Antibody mutations at the surface of a DUF4864 protein

The target was a DUF4864 domain-containing protein from Alphaproteobacteria, possibly a single domain of it. Its site was largely helical, with contributions from loops and a strand, and the binder was an antibody Fv. All structures and outcomes described here were computed, and none was confirmed by experiment.

Target sequence: MRYVIALLLAISLAPAGLRAQGSEIPDVIRDQISAFQADDFTAAFDHASPTIKRLFGTPERFGQMVQSGYPMVYRPADVQMLDLREMGAARIQRVMIRDAEGRLHFLDYQMIPSDAGWQIDGVQIVRDGQVGA

Starting design: VH: QVKLQQSGAEFVKAGASVKLSCKTSGYTLPSSFMHWVKQSPGQGLEWIGEIDIENGETNYNQKFKGKATLTVDKSSSTAYMHLNSLTSEDSAVYYCTSVTLFSDSWGQGTTVTVSS VL: DIELTQSPLSLPVSLGDQASISCTSSQSLLVFEIIQALHWYLQKPGQSPKLLIYTASKRASGVPDRFSGSGSGTDFTLKISRVEAADLGIYFCSQLLRDPVTFGGGTKLEIK

This is the structural model for those sequences.
Amino acid sequence: MRYVIALLLAISLAPAGLRAQGSEIPDVIRDQISAFQADDFTAAFDHASPTIKRLFGTPERFGQMVQSGYPMVYRPADVQMLDLREMGAARIQRVMIRDAEGRLHFLDYQMIPSDAGWQIDGVQIVRDGQVGA
Amino acid sequence: QVKLQQSGAEFVKAGASVKLSCKTSGYTLPSSFMHWVKQSPGQGLEWIGEIDIENGETNYNQKFKGKATLTVDKSSSTAYMHLNSLTSEDSAVYYCTSVTLFSDSWGQGTTVTVSS
Amino acid sequence: DIELTQSPLSLPVSLGDQASISCTSSQSLLVFEIIQALHWYLQKPGQSPKLLIYTASKRASGVPDRFSGSGSGTDFTLKISRVEAADLGIYFCSQLLRDPVTFGGGTKLEIK
Repeated sequence: MRYVIALLLAISLAPAGLRAQGSEIPDVIRDQISAFQADDFTAAFDHASPTIKRLFGTPERFGQMVQSGYPMVYRPADVQMLDLREMGAARIQRVMIRDAEGRLHFLDYQMIPSDAGWQIDGVQIVRDGQVGA
Repeated sequence: QVKLQQSGAEFVKAGASVKLSCKTSGYTLPSSFMHWVKQSPGQGLEWIGEIDIENGETNYNQKFKGKATLTVDKSSSTAYMHLNSLTSEDSAVYYCTSVTLFSDSWGQGTTVTVSS
Repeated sequence: DIELTQSPLSLPVSLGDQASISCTSSQSLLVFEIIQALHWYLQKPGQSPKLLIYTASKRASGVPDRFSGSGSGTDFTLKISRVEAADLGIYFCSQLLRDPVTFGGGTKLEIK
């Protein structure tokens, strides 16, 4: 009963407060990717959650991780926003990125709300077996 | 290397408050976050919370909300922790620390002893 | 909260022995597909904790190579190949992945 009601009311119960908390989730992600493309790691790091800022300490350490672990995010050829799903107060934004070699990558961006807007709290690369699920 | 200098031991009565300090020695911390950790006589370590010394934003362990208040004086490079309504359960050594995935720095600790 | 369970709580040894300490996390500590957000500390009597191993397996500056860390996900191990007097004290694991930051209960390495 509750899951059915929650699903039917998801659009009508989308809280106005979340929409009023700042920039849209796709805009935050595109802004961070643009900062990487400009090698502006300070601006890219500013979009990160307090957890990520605590873990890496500096924009330079964060930038090094992205260049080595997420080269498709560092230098994308194309970026498309796919489904957005809810997980409590967090949101998972699926993003499809085409890299410079033409390969497609699917990434799940974990987004958390803050007074200043949405922040990126994690990025998981979606593997072949997970794309169909 | 960051050196964190904490204030001296505190001997206080139950019901009182105390304000502990943690000063850097002029070097940039590994990150802008300063953490506070409680070490109880049973040798357990508990994270109290963190403060971003650049903007004063705090994040608390839910267990310590209402007990601890973290502040920073950016001009003197000093972080503070205020503990209110002290009980014998608050008797512990309190550390300030700056920790990332790659490095750490710890203060020497401040002992707080609460008498009834 | 992520719970860290250390074993054993007390580890009596003779000098020159090998020592092994485990830390088990209630949740995976893997971050960004390649980093284990787990540290090992040594606390000697009257001193602050001192970082020994960061990200599960990397030795901190000045830590001798007789210390090694291993493990991934939820299960982690600290090994000391030949215990010296300077190694005695309390060892803690700590996770940095999720708030609140948490610590294992500690393992006291002591002489038999």

Residues were numbered sequentially along each chain, rather than by an antibody convention. In the starting model, target Arg54 formed salt bridges with heavy-chain Glu50 and light-chain Asp99 and lay against heavy-chain Phe33 and His35. Target Phe56 was surrounded by heavy-chain Leu101 and Phe102 and light-chain Phe32 and Ile35.

The first design changed heavy-chain phenylalanine 102 to leucine, and its complex was predicted to be far looser than the starting one. In CDR-H3, the phenylalanine had rested against target Phe56 and Arg61, whereas the mutant could not be placed reliably. Leucine kept the hydrophobic character but lacked the flat ring, which may have suited both an aromatic neighbour and an arginine.

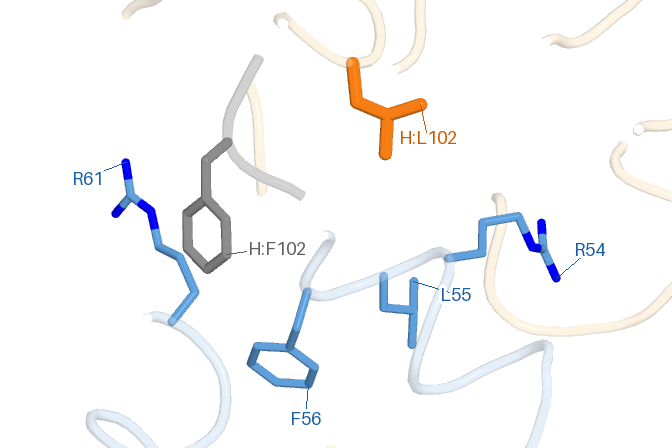
Heavy-chain phenylalanine 102 (gray) to leucine (orange), overlaid on the earlier pose, with target Arg54, Leu55, Phe56 and Arg61 (blue). The close-ups each come from a single predicted structure, whose polar contacts are dashed; a bond that most other predictions lack is treated as absent in the text.

When heavy-chain phenylalanine 102 was mutated to aspartate, modelled binding dropped. The aspartate formed a salt bridge with target Arg61, and light-chain Leu96 gained contact with target Arg54, but position 102 no longer packed against target Phe56. The charge pair apparently did not repay the loss of the ring.

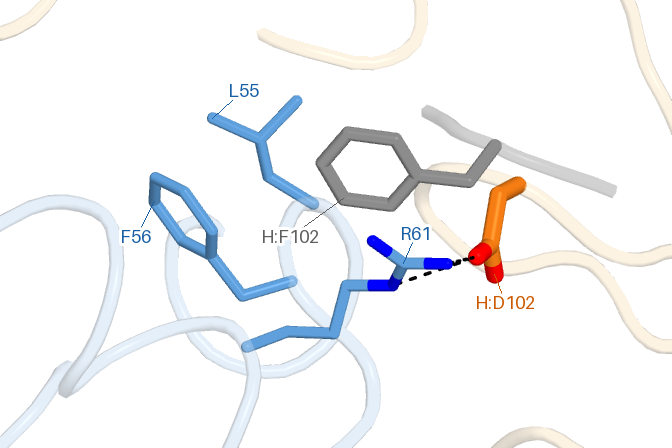
Heavy-chain phenylalanine 102 to aspartate, with target Leu55, Phe56 and Arg61.

With heavy-chain threonine 100 changed to valine, the predicted complex seemed much more loosely bound. This CDR-H3 threonine had only grazed target Arg54, Leu55 and Gly57, yet the mutant had no dependable placement. Such light contacts did not explain the effect; since the two side chains are similar in shape, the hydroxyl may have supported the loop.

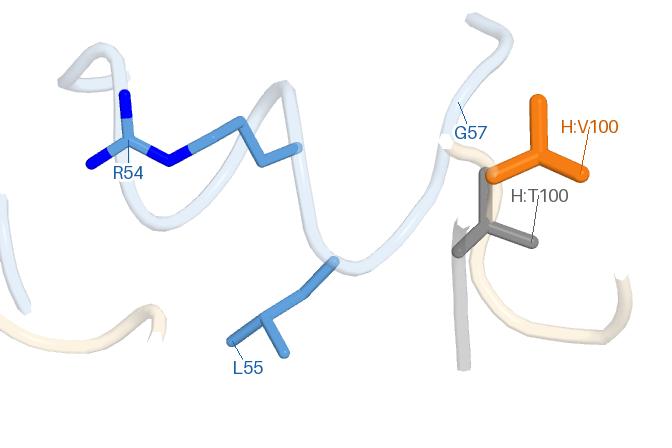
Heavy-chain threonine 100 to valine, with target Arg54, Leu55 and Gly57.

In the model, heavy-chain valine 99 to glutamine left the binder no better or worse at binding. Both side chains merely brushed target Arg54 from CDR-H3. A hydrogen bond from light-chain Glu33 to the backbone of target Ile125 disappeared without evident cost, and the starting design was retained.

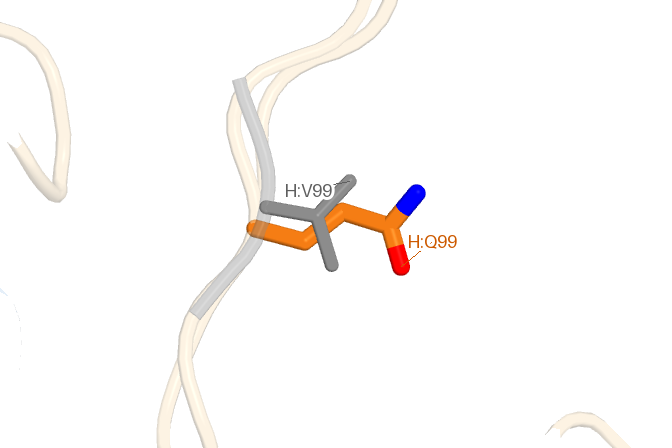
Heavy-chain valine 99 to glutamine, with no target residue near enough to be drawn.

The binder carrying heavy-chain phenylalanine 102 to methionine was predicted to underperform the starting design. The ring's packing against target Phe56 and Arg61 gave way to an uncertain pose. A flexible hydrophobic chain thus seemed an inadequate substitute for a rigid aromatic one.

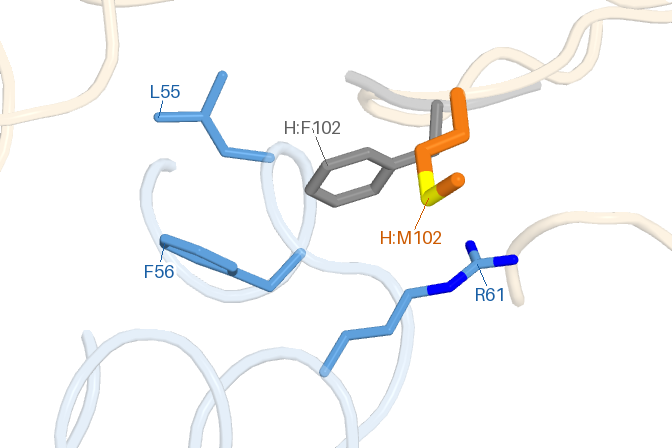
Heavy-chain phenylalanine 102 to methionine, with target Leu55, Phe56 and Arg61.

Mutation of light-chain phenylalanine 32 to histidine gave a complex expected to be far looser than that of the starting design. The phenylalanine had reached from CDR-L1 into a hydrophobic patch of target Ile52, Phe56, Met65 and Tyr70, and without it no convincing arrangement emerged. Histidine's smaller, more polar ring was probably ill suited to those surroundings.

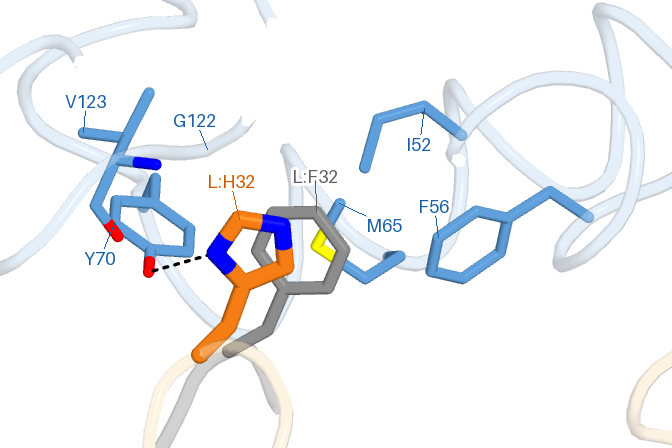
Light-chain phenylalanine 32 to histidine, with target Ile52, Phe56, Met65, Tyr70, Gly122 and Val123.

When light-chain leucine 96 was changed to valine, computed binding held steady. The leucine, in CDR-L3, had made marginal contact with target Arg54 and Leu55, and the shorter valine just reached Leu55. There seemed to be little packing to lose, and the mutation was not kept.

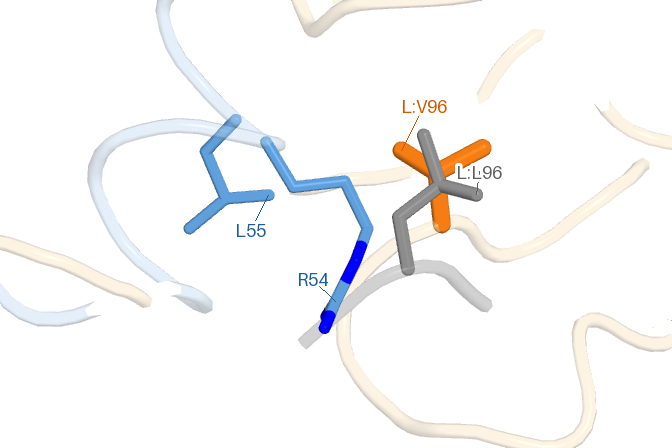
Light-chain leucine 96 to valine, with target Arg54 and Leu55.

With heavy-chain phenylalanine 102 changed to tyrosine, the modelled complex seemed more tightly bound. Tyrosine preserved the packing against target Phe56 and Arg61, while light-chain Leu96 settled against target Leu55. No hydrogen bond was seen for the added hydroxyl, so the gain may have come from a subtly better fit. This became the best design so far, and Tyr102 was carried forward.

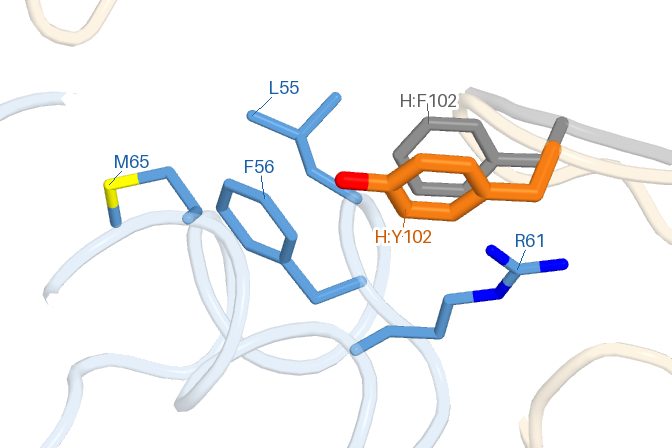
Heavy-chain phenylalanine 102 to tyrosine, with target Leu55, Phe56, Arg61 and Met65.

In the model, heavy-chain tyrosine 102 to glutamine left the binder much worse at binding. Glutamine lay along target Arg61 and hydrogen-bonded to it, but lost target Phe56. Light-chain Phe32 exchanged target Leu55 for Gly122 and Val123, while heavy-chain Phe33 left target Pro50 and light-chain Glu33 left target Tyr70. As with aspartate, a polar interaction with the arginine did not appear to replace aromatic packing.

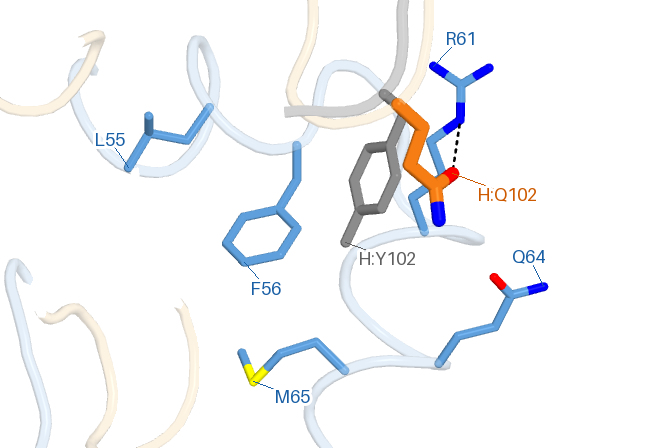
Heavy-chain tyrosine 102 to glutamine, with target Leu55, Phe56, Arg61, Gln64 and Met65.

The binder carrying light-chain glutamate 33 to glycine was predicted to outbind the best design so far. In CDR-L1, the glutamate had packed against target Gly69, Tyr70 and Ile125, hydrogen-bonded to the Ile125 backbone and formed a salt bridge with Arg127; glycine only skimmed Tyr70. However, light-chain Phe32 gained a backbone hydrogen bond to target Tyr70, light-chain Val31 took up contact with target Leu55, and heavy-chain Ser31 met target Gly57. Light-chain Phe32 and Leu96 withdrew from target Leu55, as did heavy-chain Phe33 from target Pro50. Glycine's small size and backbone freedom may have let the loop seat more favorably. Gly33 was carried forward alongside heavy-chain Tyr102.

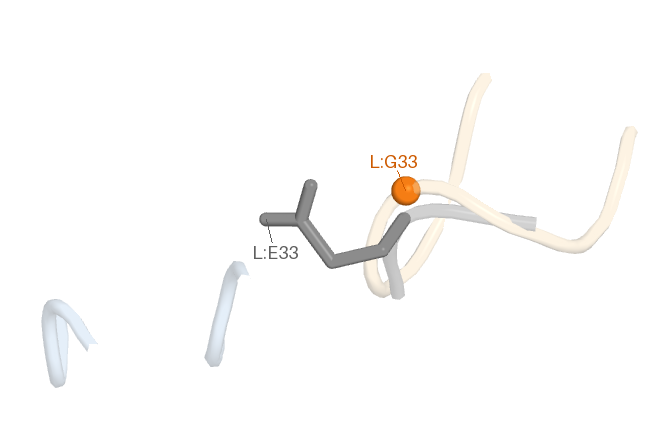
Light-chain glutamate 33 to glycine, with the earlier binder overlaid on the new pose and no target residue near enough to be drawn.

Mutation of light-chain isoleucine 34 to asparagine gave a complex predicted to be looser than with the best design so far. The isoleucine had covered target Met65 and Tyr70, whereas asparagine made no persistent contact. Light-chain Phe32 lost both its packing and its hydrogen bond with target Tyr70, and target Leu55 met light-chain Phe32 and Leu96 instead of Val31. A hydrophobic side chain here probably helped hold CDR-L1 against the patch.

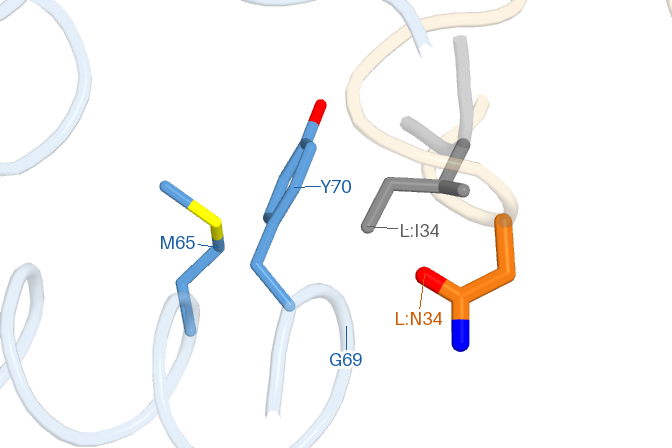
Light-chain isoleucine 34 to asparagine, with target Met65, Gly69 and Tyr70.

When heavy-chain leucine 101 was mutated to tyrosine, modelled binding fell sharply. The leucine had packed against target Leu55 and Phe56 and formed a backbone-to-backbone hydrogen bond with Leu55. The mutant's position on the target was unresolved, perhaps because the ring was too bulky for this part of CDR-H3.

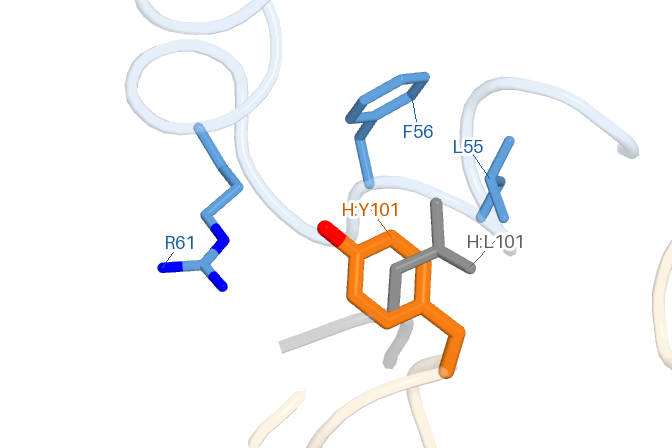
Heavy-chain leucine 101 to tyrosine, with target Leu55, Phe56 and Arg61.

With heavy-chain leucine 101 changed to valine, the predicted complex seemed more loosely bound. Valine kept the backbone hydrogen bond and still packed against target Leu55 and Phe56, so the contacts alone did not account for the decline. The shorter side chain may have filled the space less completely.

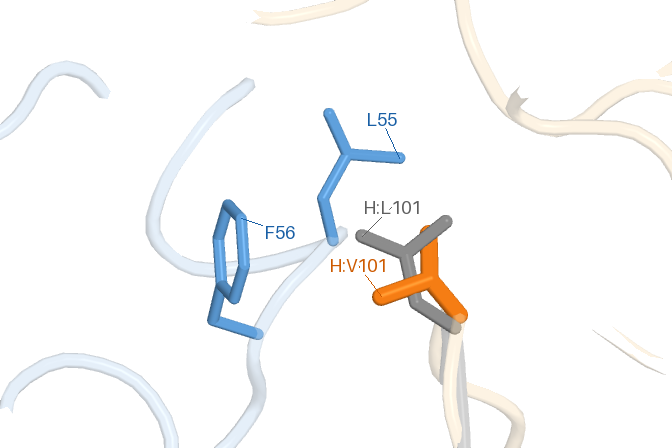
Heavy-chain leucine 101 to valine, with target Leu55 and Phe56.

In the model, light-chain valine 31 to proline left the binder far worse at binding. Valine had packed against target Leu55, while proline only glanced off Leu55, Gly122 and Val123, and heavy-chain Thr100 lost its contact with target Phe56. Proline restricts the backbone and may have distorted CDR-L1 just beside light-chain Phe32.

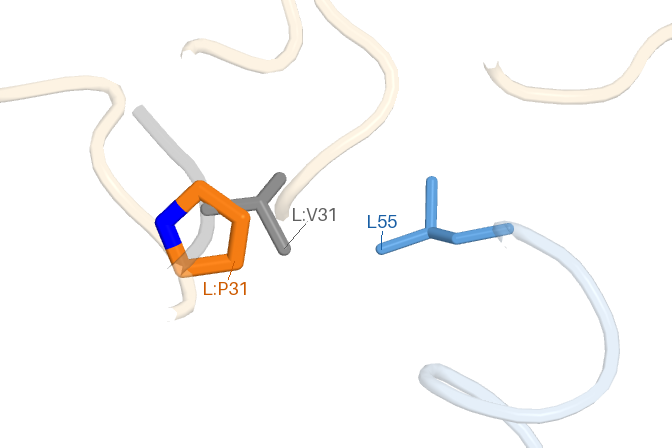
Light-chain valine 31 to proline, with target Leu55.

The binder carrying heavy-chain leucine 101 to asparagine was predicted to fall well short of the best design so far. Asparagine retained the packing and backbone hydrogen bond with target Leu55, and added another hydrogen bond to that residue's backbone, but lost target Phe56. Light-chain Val31 also left target Leu55, although heavy-chain Phe33 regained target Pro50. Together with tyrosine and valine, this suggested a need for both leucine's size and its hydrophobicity.

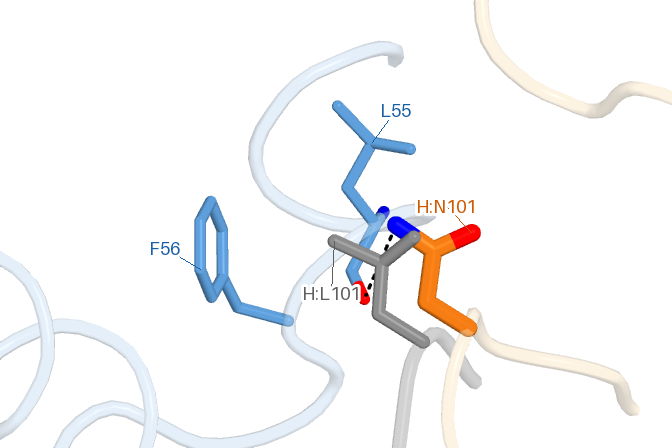
Heavy-chain leucine 101 to asparagine, with target Leu55 and Phe56.

The best design overall combined heavy-chain phenylalanine 102 to tyrosine with light-chain glutamate 33 to glycine. It was predicted to bind far better than the starting design, although confidence in its interface was only moderate.

Final design: VH: QVKLQQSGAEFVKAGASVKLSCKTSGYTLPSSFMHWVKQSPGQGLEWIGEIDIENGETNYNQKFKGKATLTVDKSSSTAYMHLNSLTSEDSAVYYCTSVTLYSDSWGQGTTVTVSS VL: DIELTQSPLSLPVSLGDQASISCTSSQSLLVFGIIQALHWYLQKPGQSPKLLIYTASKRASGVPDRFSGSGSGTDFTLKISRVEAADLGIYFCSQLLRDPVTFGGGTKLEIK

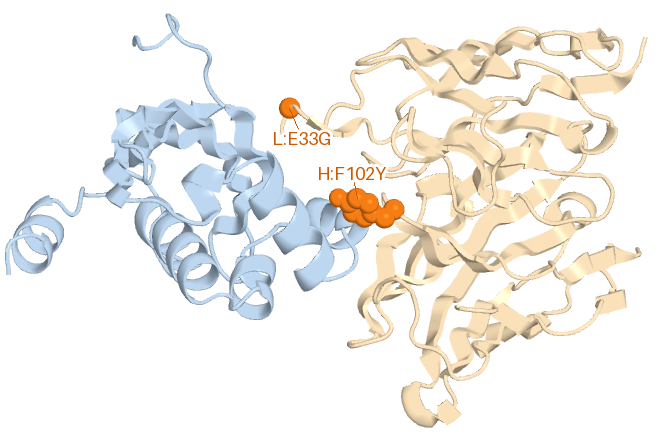
The final complex, with the target in pale blue, the binder in pale orange and the mutated side chains as orange spheres.

The predictions favored a binder that enclosed target Phe56 and its hydrophobic neighbours. In the heavy chain, this meant an aromatic ring at 102, preferably tyrosine, against target Phe56 and Arg61, leucine at 101 against target Leu55 and Phe56, and threonine rather than valine at 100. In the light chain, it meant phenylalanine at 32 against target Ile52, Phe56, Phe62, Met65, Tyr70, Gly122 and Val123, flanked by hydrophobic Val31 and Ile34, with glycine at 33. The salt bridges from heavy-chain Glu50 and light-chain Asp99 to target Arg54 persisted, though neither was tested by mutation, while heavy-chain 99 and light-chain 96 each tolerated the substitution tried. The predictions disfavored non-aromatic residues at heavy-chain 102, a bulkier or shorter one at heavy-chain 101, proline at light-chain 31, and polar replacements for the hydrophobic side chains, even where these added a hydrogen bond or salt bridge.